# Nanobody variants against an ArnR1-like winged helix-turn-helix protein

The target is an ArnR1-like winged helix-turn-helix domain-containing protein from Nitrososphaerota, possibly just one domain of it.

Target sequence: MLTITQQRRPFQVSKYRSKMAIIADILEVLIDYGSDGALISAISRRANLSHYAVLDECQRLGDAGMVISMKNKKNHIFRINEKGIQFFFELQRFLAIVQTMNLRY

Starting nanobody: QLQLVESGGGLVQPGGSLRLSCEASGFTIRNSYNYWYRQAPGKQRELVAFIKNPDSIIYADSVKGRFTISRDNAKNTVYLQMNSLRPEDTAIYYCVTFRRTSSGFEQYWGKGTPVTVSS

Computed backbone of the complex, before any changes:
């Protein structure tokens, strides 16, 4: 049986993000870039993800109708749409609840 | 007390215009996510327009080119200019602010302002 003294431990920062936290971070970057969209390299830097991880997750978000991929001969960028923004807000509320529960650990 | 107060709704003929205002009190809207939802009877809420800063504006496809969102940080107010109004724009329009705080994100909703577009 766990004792009360074992219910709390320090916060872990960015190194061990859940899949949902990673998606929320990507969507926040895309919101900041708005209608102009963001290059894969910008998303990679801002969300602390590899190029491959960004491409993979943004492709999934595109398949879900939340992100629009735009390519030309020099650039591959992603832009969030209104469905993606709605999802971002719901996801952030969910993550805040989960984080509150973990703070008692 | 933190609140958002919408104004400017009303009855207008098709093709007409309205300007909605949303004044925030108790907090500063600068650097927050500001947007308008609308809800027509029997339908789900839909995001209409979103602004974080002048370079970060997004519109629903149904209103693009007809509606303009803007923010006046000095007046702590968000606006929605609605032009070329159609009967399908009839809804209650809600101003929403979503902002990062030290404890996460906080969301504030206005009470809504009704817009009716009919002849």
């Amino acid at each position: 049986m766990l004792t009360i003294t074992q219910q709390r431990r320090p916060f872990q920062v960015s190194k061990y993000r859940s899949k949902m936290a990673i998606i929320a971070d990507i969507l926040e970057v895309l919101i900041d870039y708005g209608s102009d969209g963001a290059l894969i390299s910008a998303i990679s830097r801002r969300a602390n993800l590899s190029h491959y991880a960004v491409l993979d997750e943004c492709q999934r978000l595109g398949d879900a109708g939340m992100v629009i991929s735009m390519k030309n001969k020099k650039n591959h960028i992603f832009r969030i749409n209104e469905k993606g923004i709605q999802f971002f807000f719901e996801l952030q509320r969910f993550l805040a609840i989960v984080q509150t529960m973990n703070l008692r650990y | 007390q933190l609140q958002l107060v919408e104004s400017g709704g009303g009855l207008v003929q098709p093709g007409g215009s309205l300007r909605l205002s949303c004044e925030a009190s108790g907090f500063t809207i600068r650097n927050s996510y500001n947007y308008w939802y609308r809800q027509a009877p029997g339908k789900q809420r839909e995001l209409v327009a979103f602004i974080k800063n002048p370079d970060s504006i997004i519109y629903a496809d149904s209103v693009k080119g007809r509606f303009t969102i803007s923010r006046d940080n000095a007046k702590n107010t968000v606006y929605l200019q609605m032009n070329s109004l159609r009967p399908e724009d009839t809804a209650i329009y809600y101003c929403v602010t979503f902002r990062r705080t030290s404890s996460g994100f906080e969301q504030y909703w206005g009470k809504g302002t009704p817009v009716t577009v009919s002849s």

The site is mostly helical. Target Ile31, Ile85, Phe88 and Phe89 form a hydrophobic patch, bordered by acidic Glu28, Asp32 and Glu82, polar Gln86 and Gln92, basic Arg93, and a loop carrying Gly34 and Ser35. The nanobody meets it with all three CDRs and part of its framework.

All structures and binding effects here are computed, not measured. Numbering is sequential along each chain and follows no antibody scheme. Mutations are always in the nanobody, and each candidate is built on and compared with the template, the best design so far.

## Candidate 1

We change Arg30 to Ser, Ile58 to Val and Gln107 to Glu. Arg30 has no persistent contact, Ile58 in CDR2 rests on target Gly34 and Ile85, and Gln107 in CDR3 hydrogen-bonds to target Arg93.

Predicted binding is improved, and this becomes the template. In a shifted pose, Val58 meets target Asn81, Glu82 and Ile85, while target Arg93 gains a salt bridge from Glu107 and a hydrogen bond from binder Tyr35. The charge pairing plausibly helps, though no mutation is tested alone.

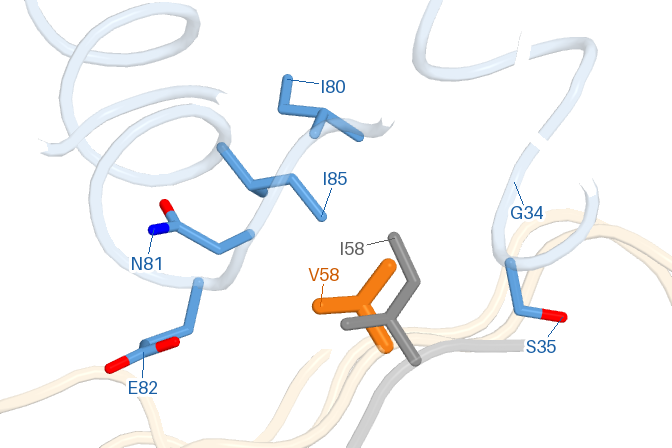
Ile58 to Val near target Gly34, Asn81, Glu82 and Ile85, with the old side chain gray, the new one orange and target residues blue. Dashes in these pictures mark polar contacts in a single prediction; the text goes by what most predictions agree on, which may be fewer bonds.

## Candidate 2

In CDR1 we take Ile29 to Val, Asn31 to Gly and Ser32 to Gln. None of the original residues consistently touches the target.

Predicted binding is essentially unchanged, so the template stays. The replacements make no lasting contact either, which probably explains the indifference.

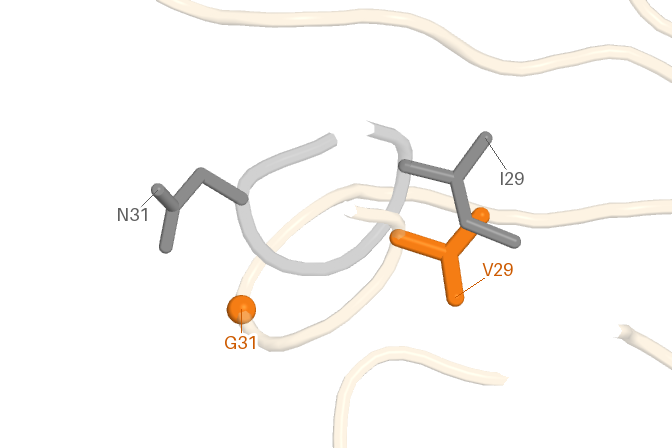
Ile29 to Val and Asn31 to Gly, with no target residue near enough to draw.

## Candidate 3

Next come Tyr33 to Trp and Phe50 to Gln. Tyr33 in CDR1 hydrogen-bonds to target Glu28 and lies against Phe88 and Phe89; Phe50 in CDR2 covers target Ile31, Ile85 and Phe89.

Predicted affinity falls sharply. The nanobody cannot be placed reliably, so there are no new contacts to read. A polar amide over the hydrophobic patch and a bulkier ring nearby could each be costly.

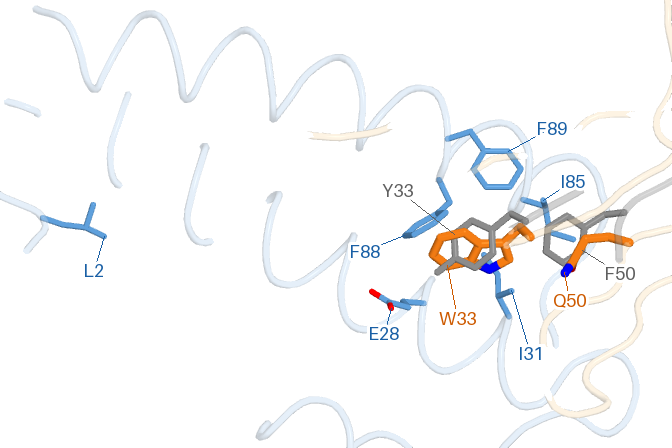
Tyr33 to Trp and Phe50 to Gln, with target Glu28, Ile31, Ile85, Phe88 and Phe89.

## Candidate 4

This candidate combines Phe50 to Leu, Ser56 to Tyr and Arg100 to Lys. Phe50 sits on the hydrophobic patch, Ser56 in CDR2 hydrogen-bonds to the backbone of target Ile31, and Arg100 in CDR3 forms a salt bridge with target Glu28.

It is predicted to bind far worse. Tyr56 and Lys100 preserve those polar interactions, but the pose moves and Leu50 reaches only target Phe89. Poorer coverage of the patch from position 50 is a likely contributor.

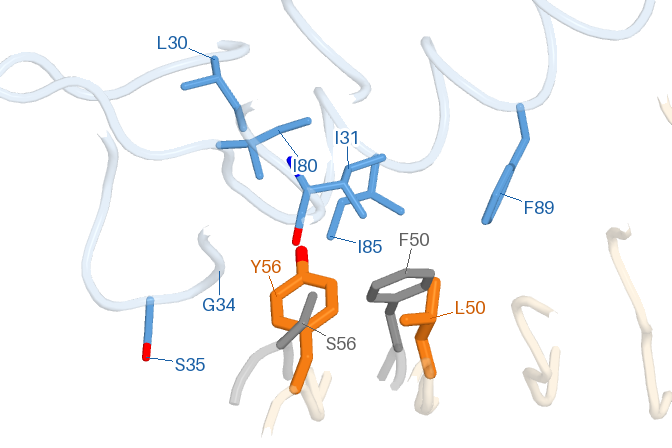
Ser56 to Tyr and Phe50 to Leu beside target Ile31, Gly34, Ile85 and Phe89.

## Candidate 5

The only mutation is Phe98 to Arg, in CDR3, where the ring contacts target Phe89 and Gln92.

Predicted binding is reduced. Arg98 still touches target Phe89 but brings its positive charge close to target Arg93, which loses its hydrogen bond with binder Tyr35 as the pose shifts. Repulsion is the simplest reading.

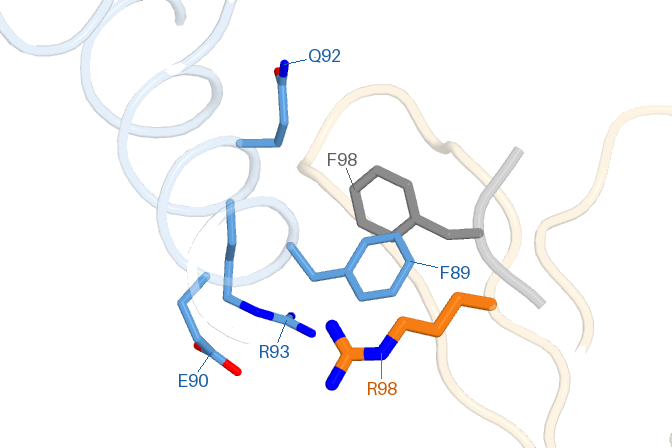
Phe98 to Arg next to target Phe89, Gln92 and Arg93.

## Candidate 6

Here we mutate Lys52 to Tyr, Phe98 to Asp and Phe105 to Glu. Lys52 in CDR2 pairs with target Asp32, Phe98 touches target Phe89 and Gln92, and Phe105 in CDR3 leans on target Gln6 and Gln92.

Predicted affinity drops steeply, and no dependable pose emerges. Exchanging interface rings for carboxylates probably sacrifices packing and adds a desolvation cost, on top of removing a salt bridge.

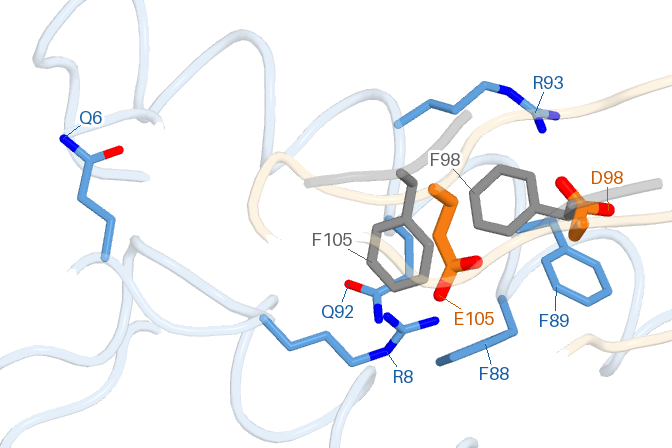
Phe105 to Glu and Phe98 to Asp, with target Gln6, Phe88, Phe89, Gln92 and Arg93.

## Candidate 7

Within CDR2 we change Phe50 to Tyr and Ser56 to Asn. Phe50 covers target Ile31, Ile85 and Phe89, and Ser56 bonds to the target's Ile31 backbone.

Predicted binding is about the same, and the template is retained. Both replacements keep those contacts, although binder Tyr33 lets go of target Glu28 and Phe88. Position 50 seems to tolerate a hydroxyl on its ring.

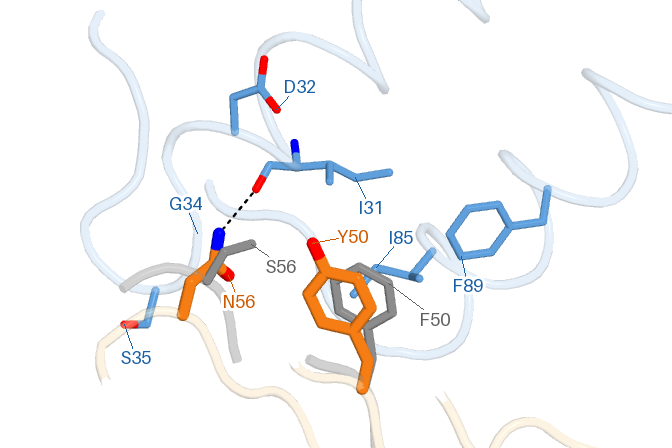
Phe50 to Tyr and Ser56 to Asn near target Ile31, Ile85 and Phe89.

## Candidate 8

The mutations are Phe50 to Ile, Ser56 to Lys and Arg100 to Asn. The original residues engage the target's hydrophobic patch, Ile31 backbone and Glu28, respectively.

This candidate is predicted to bind worse. Ile50 misses target Ile31, Lys56 lies against the target's Asp32 and Tyr33, and Asn100 only grazes target Gln92. The lost ring and lost salt bridge may both matter.

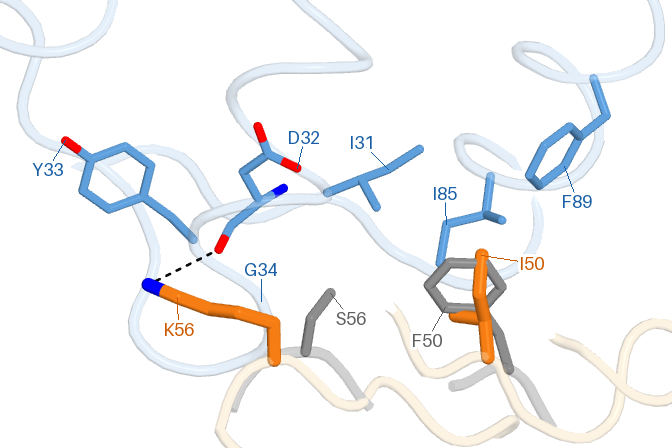
Phe50 to Ile and Ser56 to Lys, with target Ile31, Asp32, Tyr33, Ile85 and Phe89.

## Candidate 9

We change Lys52 to Trp alone, replacing the salt-bridge partner of target Asp32.

Predicted affinity holds roughly level, and the template keeps its lysine. Trp52 hydrogen-bonds to target Asp32 and rests on Ile31, which may compensate for the missing charge pair.

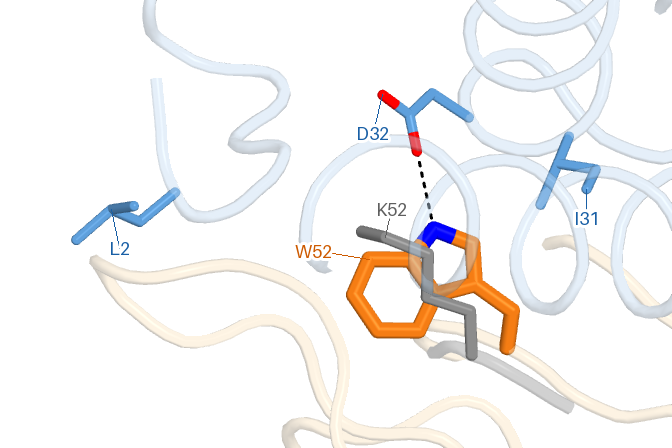
Lys52 to Trp beside target Leu2, Ile31 and Asp32.

## Candidate 10

Now we take Ser32 to Gln, Tyr33 to Phe and, in CDR3, Arg99 to Ile. Only Tyr33 has steady target partners: Glu28, Phe88 and Phe89.

Predicted binding is effectively unchanged, so none is carried forward. With the pose adjusted, Phe33 lacks the hydrogen bond to target Glu28 but contacts Ile31, Phe88 and Phe89. The hydroxyl appears dispensable.

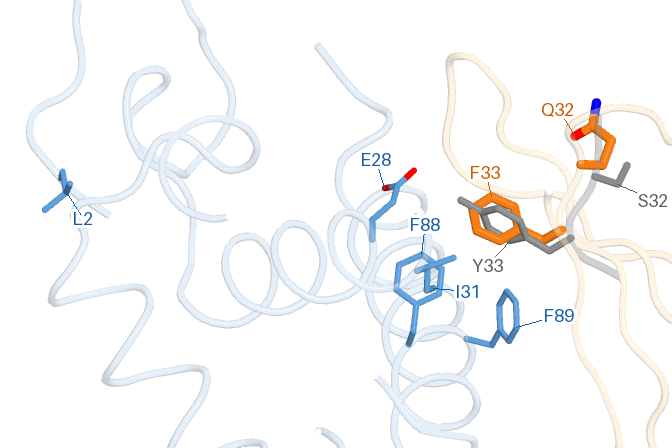
Tyr33 to Phe and Ser32 to Gln, with target Glu28, Ile31, Phe88 and Phe89.

## Candidate 11

Tyr33 to Phe returns, alongside Ser56 to Arg and Phe98 to Leu. Tyr33 contacts target Glu28, Phe88 and Phe89, Ser56 the target's Ile31 backbone, and Phe98 target Phe89 and Gln92.

Predicted affinity falls. Arg56 bonds to the backbone of target Asp32, and Leu98 adds contact with target Phe88, but in the altered pose binder Phe33 and Phe50 both miss target Phe89. Since Phe33 is tolerated in candidate 10, suspicion rests on the other mutations or the combination.

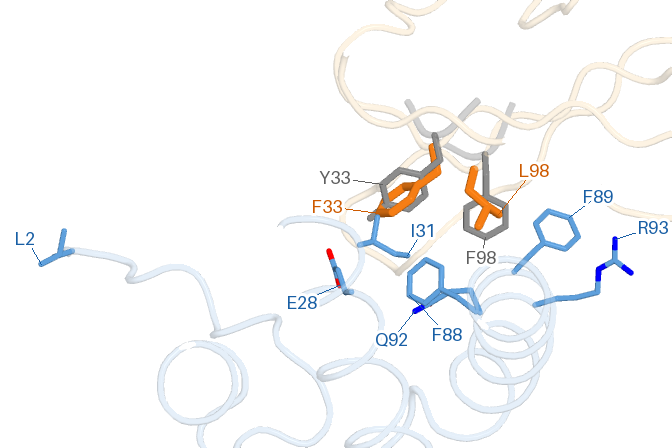
Tyr33 to Phe and Phe98 to Leu near target Glu28, Ile31, Phe88, Phe89 and Gln92.

## Candidate 12

We mutate Tyr33 to Asn, Arg100 to Asp and Phe105 to Asn. Tyr33 and Arg100 both engage target Glu28, Tyr33 also meets the hydrophobic patch, and Phe105 touches target Gln6 and Gln92.

Predicted binding is greatly reduced, and the pose is too uncertain to interpret. Asp100 might repel target Glu28, and the asparagines probably cannot replace the aromatic packing.

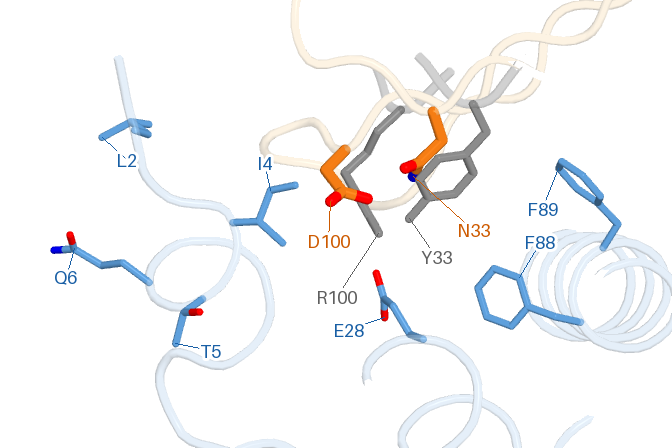
Tyr33 to Asn and Arg100 to Asp, with target Glu28, Phe88 and Phe89.

## Candidate 13

This set is Tyr33 to Glu, Tyr35 to Phe and Val58 to Gly. Tyr33 meets target Glu28, Phe88 and Phe89; Tyr35, also in CDR1, touches target Phe89 and bonds to Arg93; Val58 contacts target Asn81, Glu82 and Ile85.

The candidate is predicted to bind much worse, with no trustworthy placement. A carboxylate near target Glu28 and the hydrophobic patch looks unfavorable, as does removing the valine side chain, but their effects cannot be separated.

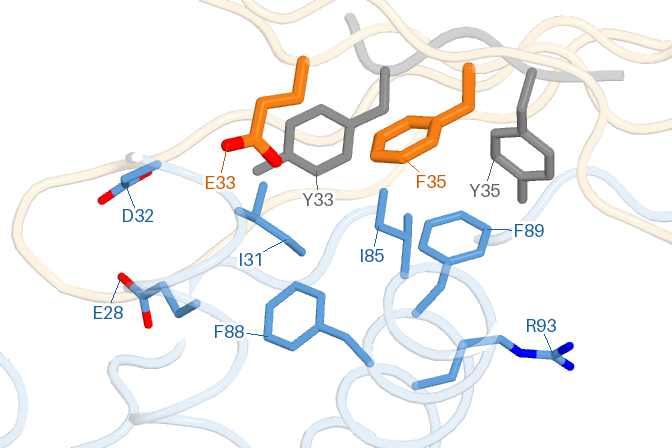
Tyr33 to Glu and Tyr35 to Phe, with target Glu28, Phe88, Phe89 and Arg93.

## Candidate 14

Next are Tyr33 to Pro, Phe105 to Tyr and Glu107 to His. Tyr33 spans target Glu28 and the hydrophobic patch, Phe105 lies on target Gln6 and Gln92, and Glu107 pairs with target Arg93.

Predicted binding is reduced. The nanobody repositions, leaving Pro33 without a stable contact, Tyr105 on target Ala96, and His107 against target Phe89 and Arg93. Losing the ring at 33 and the salt bridge at 107 could account for the decline.

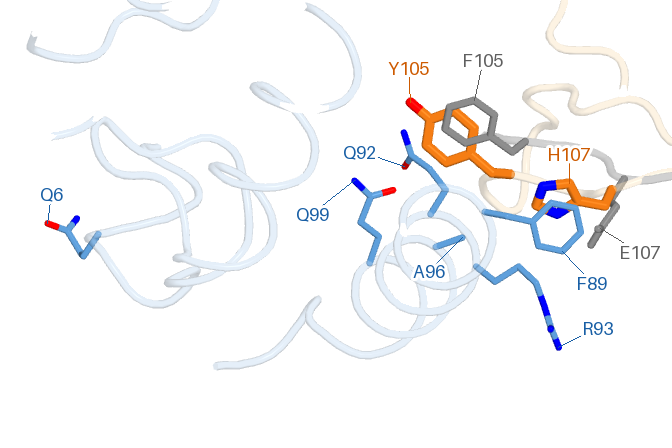
Phe105 to Tyr and Glu107 to His near target Phe89, Gln92, Arg93 and Ala96.

## Candidate 15

The single mutation Phe98 to Ala replaces the ring that touches target Phe89 and Gln92.

Predicted affinity rises, making this the template. Ala98 still contacts target Phe89, and binder Phe105 now reaches target Phe88 and Phe89. A small, neutral side chain may give that ring room to settle; the earlier Arg, Asp and Leu are all larger, and Arg and Asp are charged.

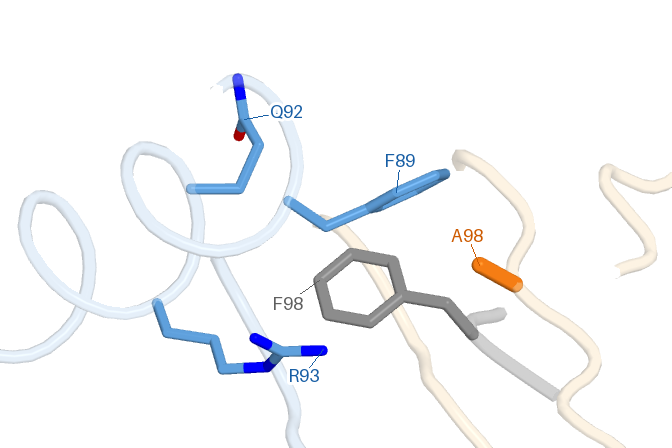
Phe98 to Ala beside target Phe89, Gln92 and Arg93.

## Candidate 16

We change Tyr35 to Ile and Phe105 to Tyr. In this template Tyr35 rests on target Phe89, while Phe105 contacts target Gln6, Phe88, Phe89 and Gln92, with a main-chain hydrogen bond to Gln6.

The pair is predicted to bind better and joins the template. Ile35 stays on target Phe89, though binder Phe50 slips off it. Tyr105 leaves target Gln6, keeps its other packing and hydrogen-bonds to target Glu28. That bond may help, but Ile35 could contribute too, and Tyr105 makes no such bond in candidate 14, so context seems to matter.

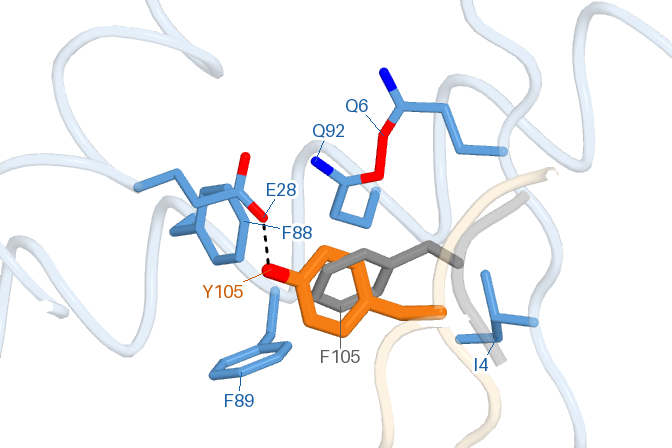
Phe105 to Tyr among target Gln6, Glu28, Phe88, Phe89 and Gln92.

## Candidate 17

The mutations are Asp55 to Arg, Ser56 to Val and Ser103 to Gly. In CDR2, the Asp55 backbone hydrogen-bonds to target Ser35, and Ser56 bonds to the target's Ile31 backbone. Ser103 in CDR3 has no regular partner on the target.

Predicted binding is improved, and all three enter the template. Arg55 and Gly103 make no sustained contact, and Val56 merely brushes target Ile31, Asp32 and Gly34. Binder Phe50 regains target Phe89, but the mutated residues' own contacts do not explain the gain.

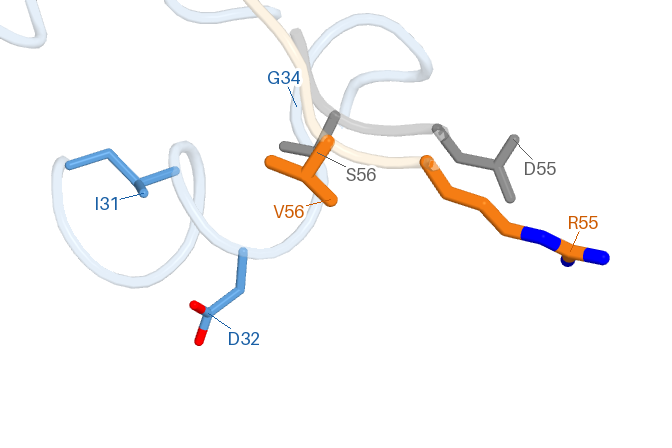
Ser56 to Val and Asp55 to Arg near target Ile31, Asp32 and Gly34.

## The resulting design and what the target favors

Candidate 17 ranks highest and is predicted to bind far better than the starting nanobody, with a confidently modelled interface. It carries Ser30, Ile35, Arg55, Val56, Val58, Ala98, Gly103, Tyr105 and Glu107.

Final sequence: QLQLVESGGGLVQPGGSLRLSCEASGFTISNSYNIWYRQAPGKQRELVAFIKNPRVIVYADSVKGRFTISRDNAKNTVYLQMNSLRPEDTAIYYCVTARRTSGGYEEYWGKGTPVTVSS

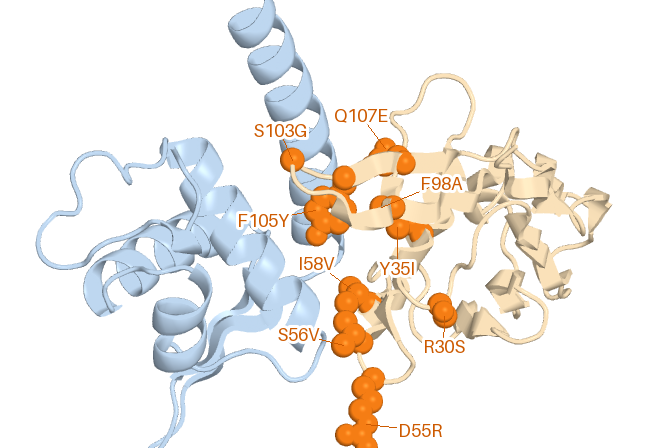
The final complex, with the target pale blue, the nanobody pale orange and side chains that differ from the start as orange spheres.

The predictions favor a binder that covers target Ile31, Ile85, Phe88 and Phe89 with aromatic rings, using Phe or Tyr at binder positions 33, 50 and 105. Around these, smaller nonpolar residues fit: Ala98, which is favored over Phe in a direct comparison, along with Ile35 and Val58. Framework Tyr37 and Leu47 add contact around target Gln86, though neither is varied.

At the rim, the favored designs match charges, setting binder Arg100 against target Glu28, binder Glu107 against target Arg93, and binder Lys52 against target Asp32, where Trp serves about equally well. Binder positions 29, 31, 32 and 99 appear tolerant of the replacements tried.

The predictions argue against a positive charge at binder position 98, next to target Arg93. They also disfavor nonaromatic residues at 33, 50 and 105 and acidic ones facing target Glu28, although that evidence comes from combined mutations.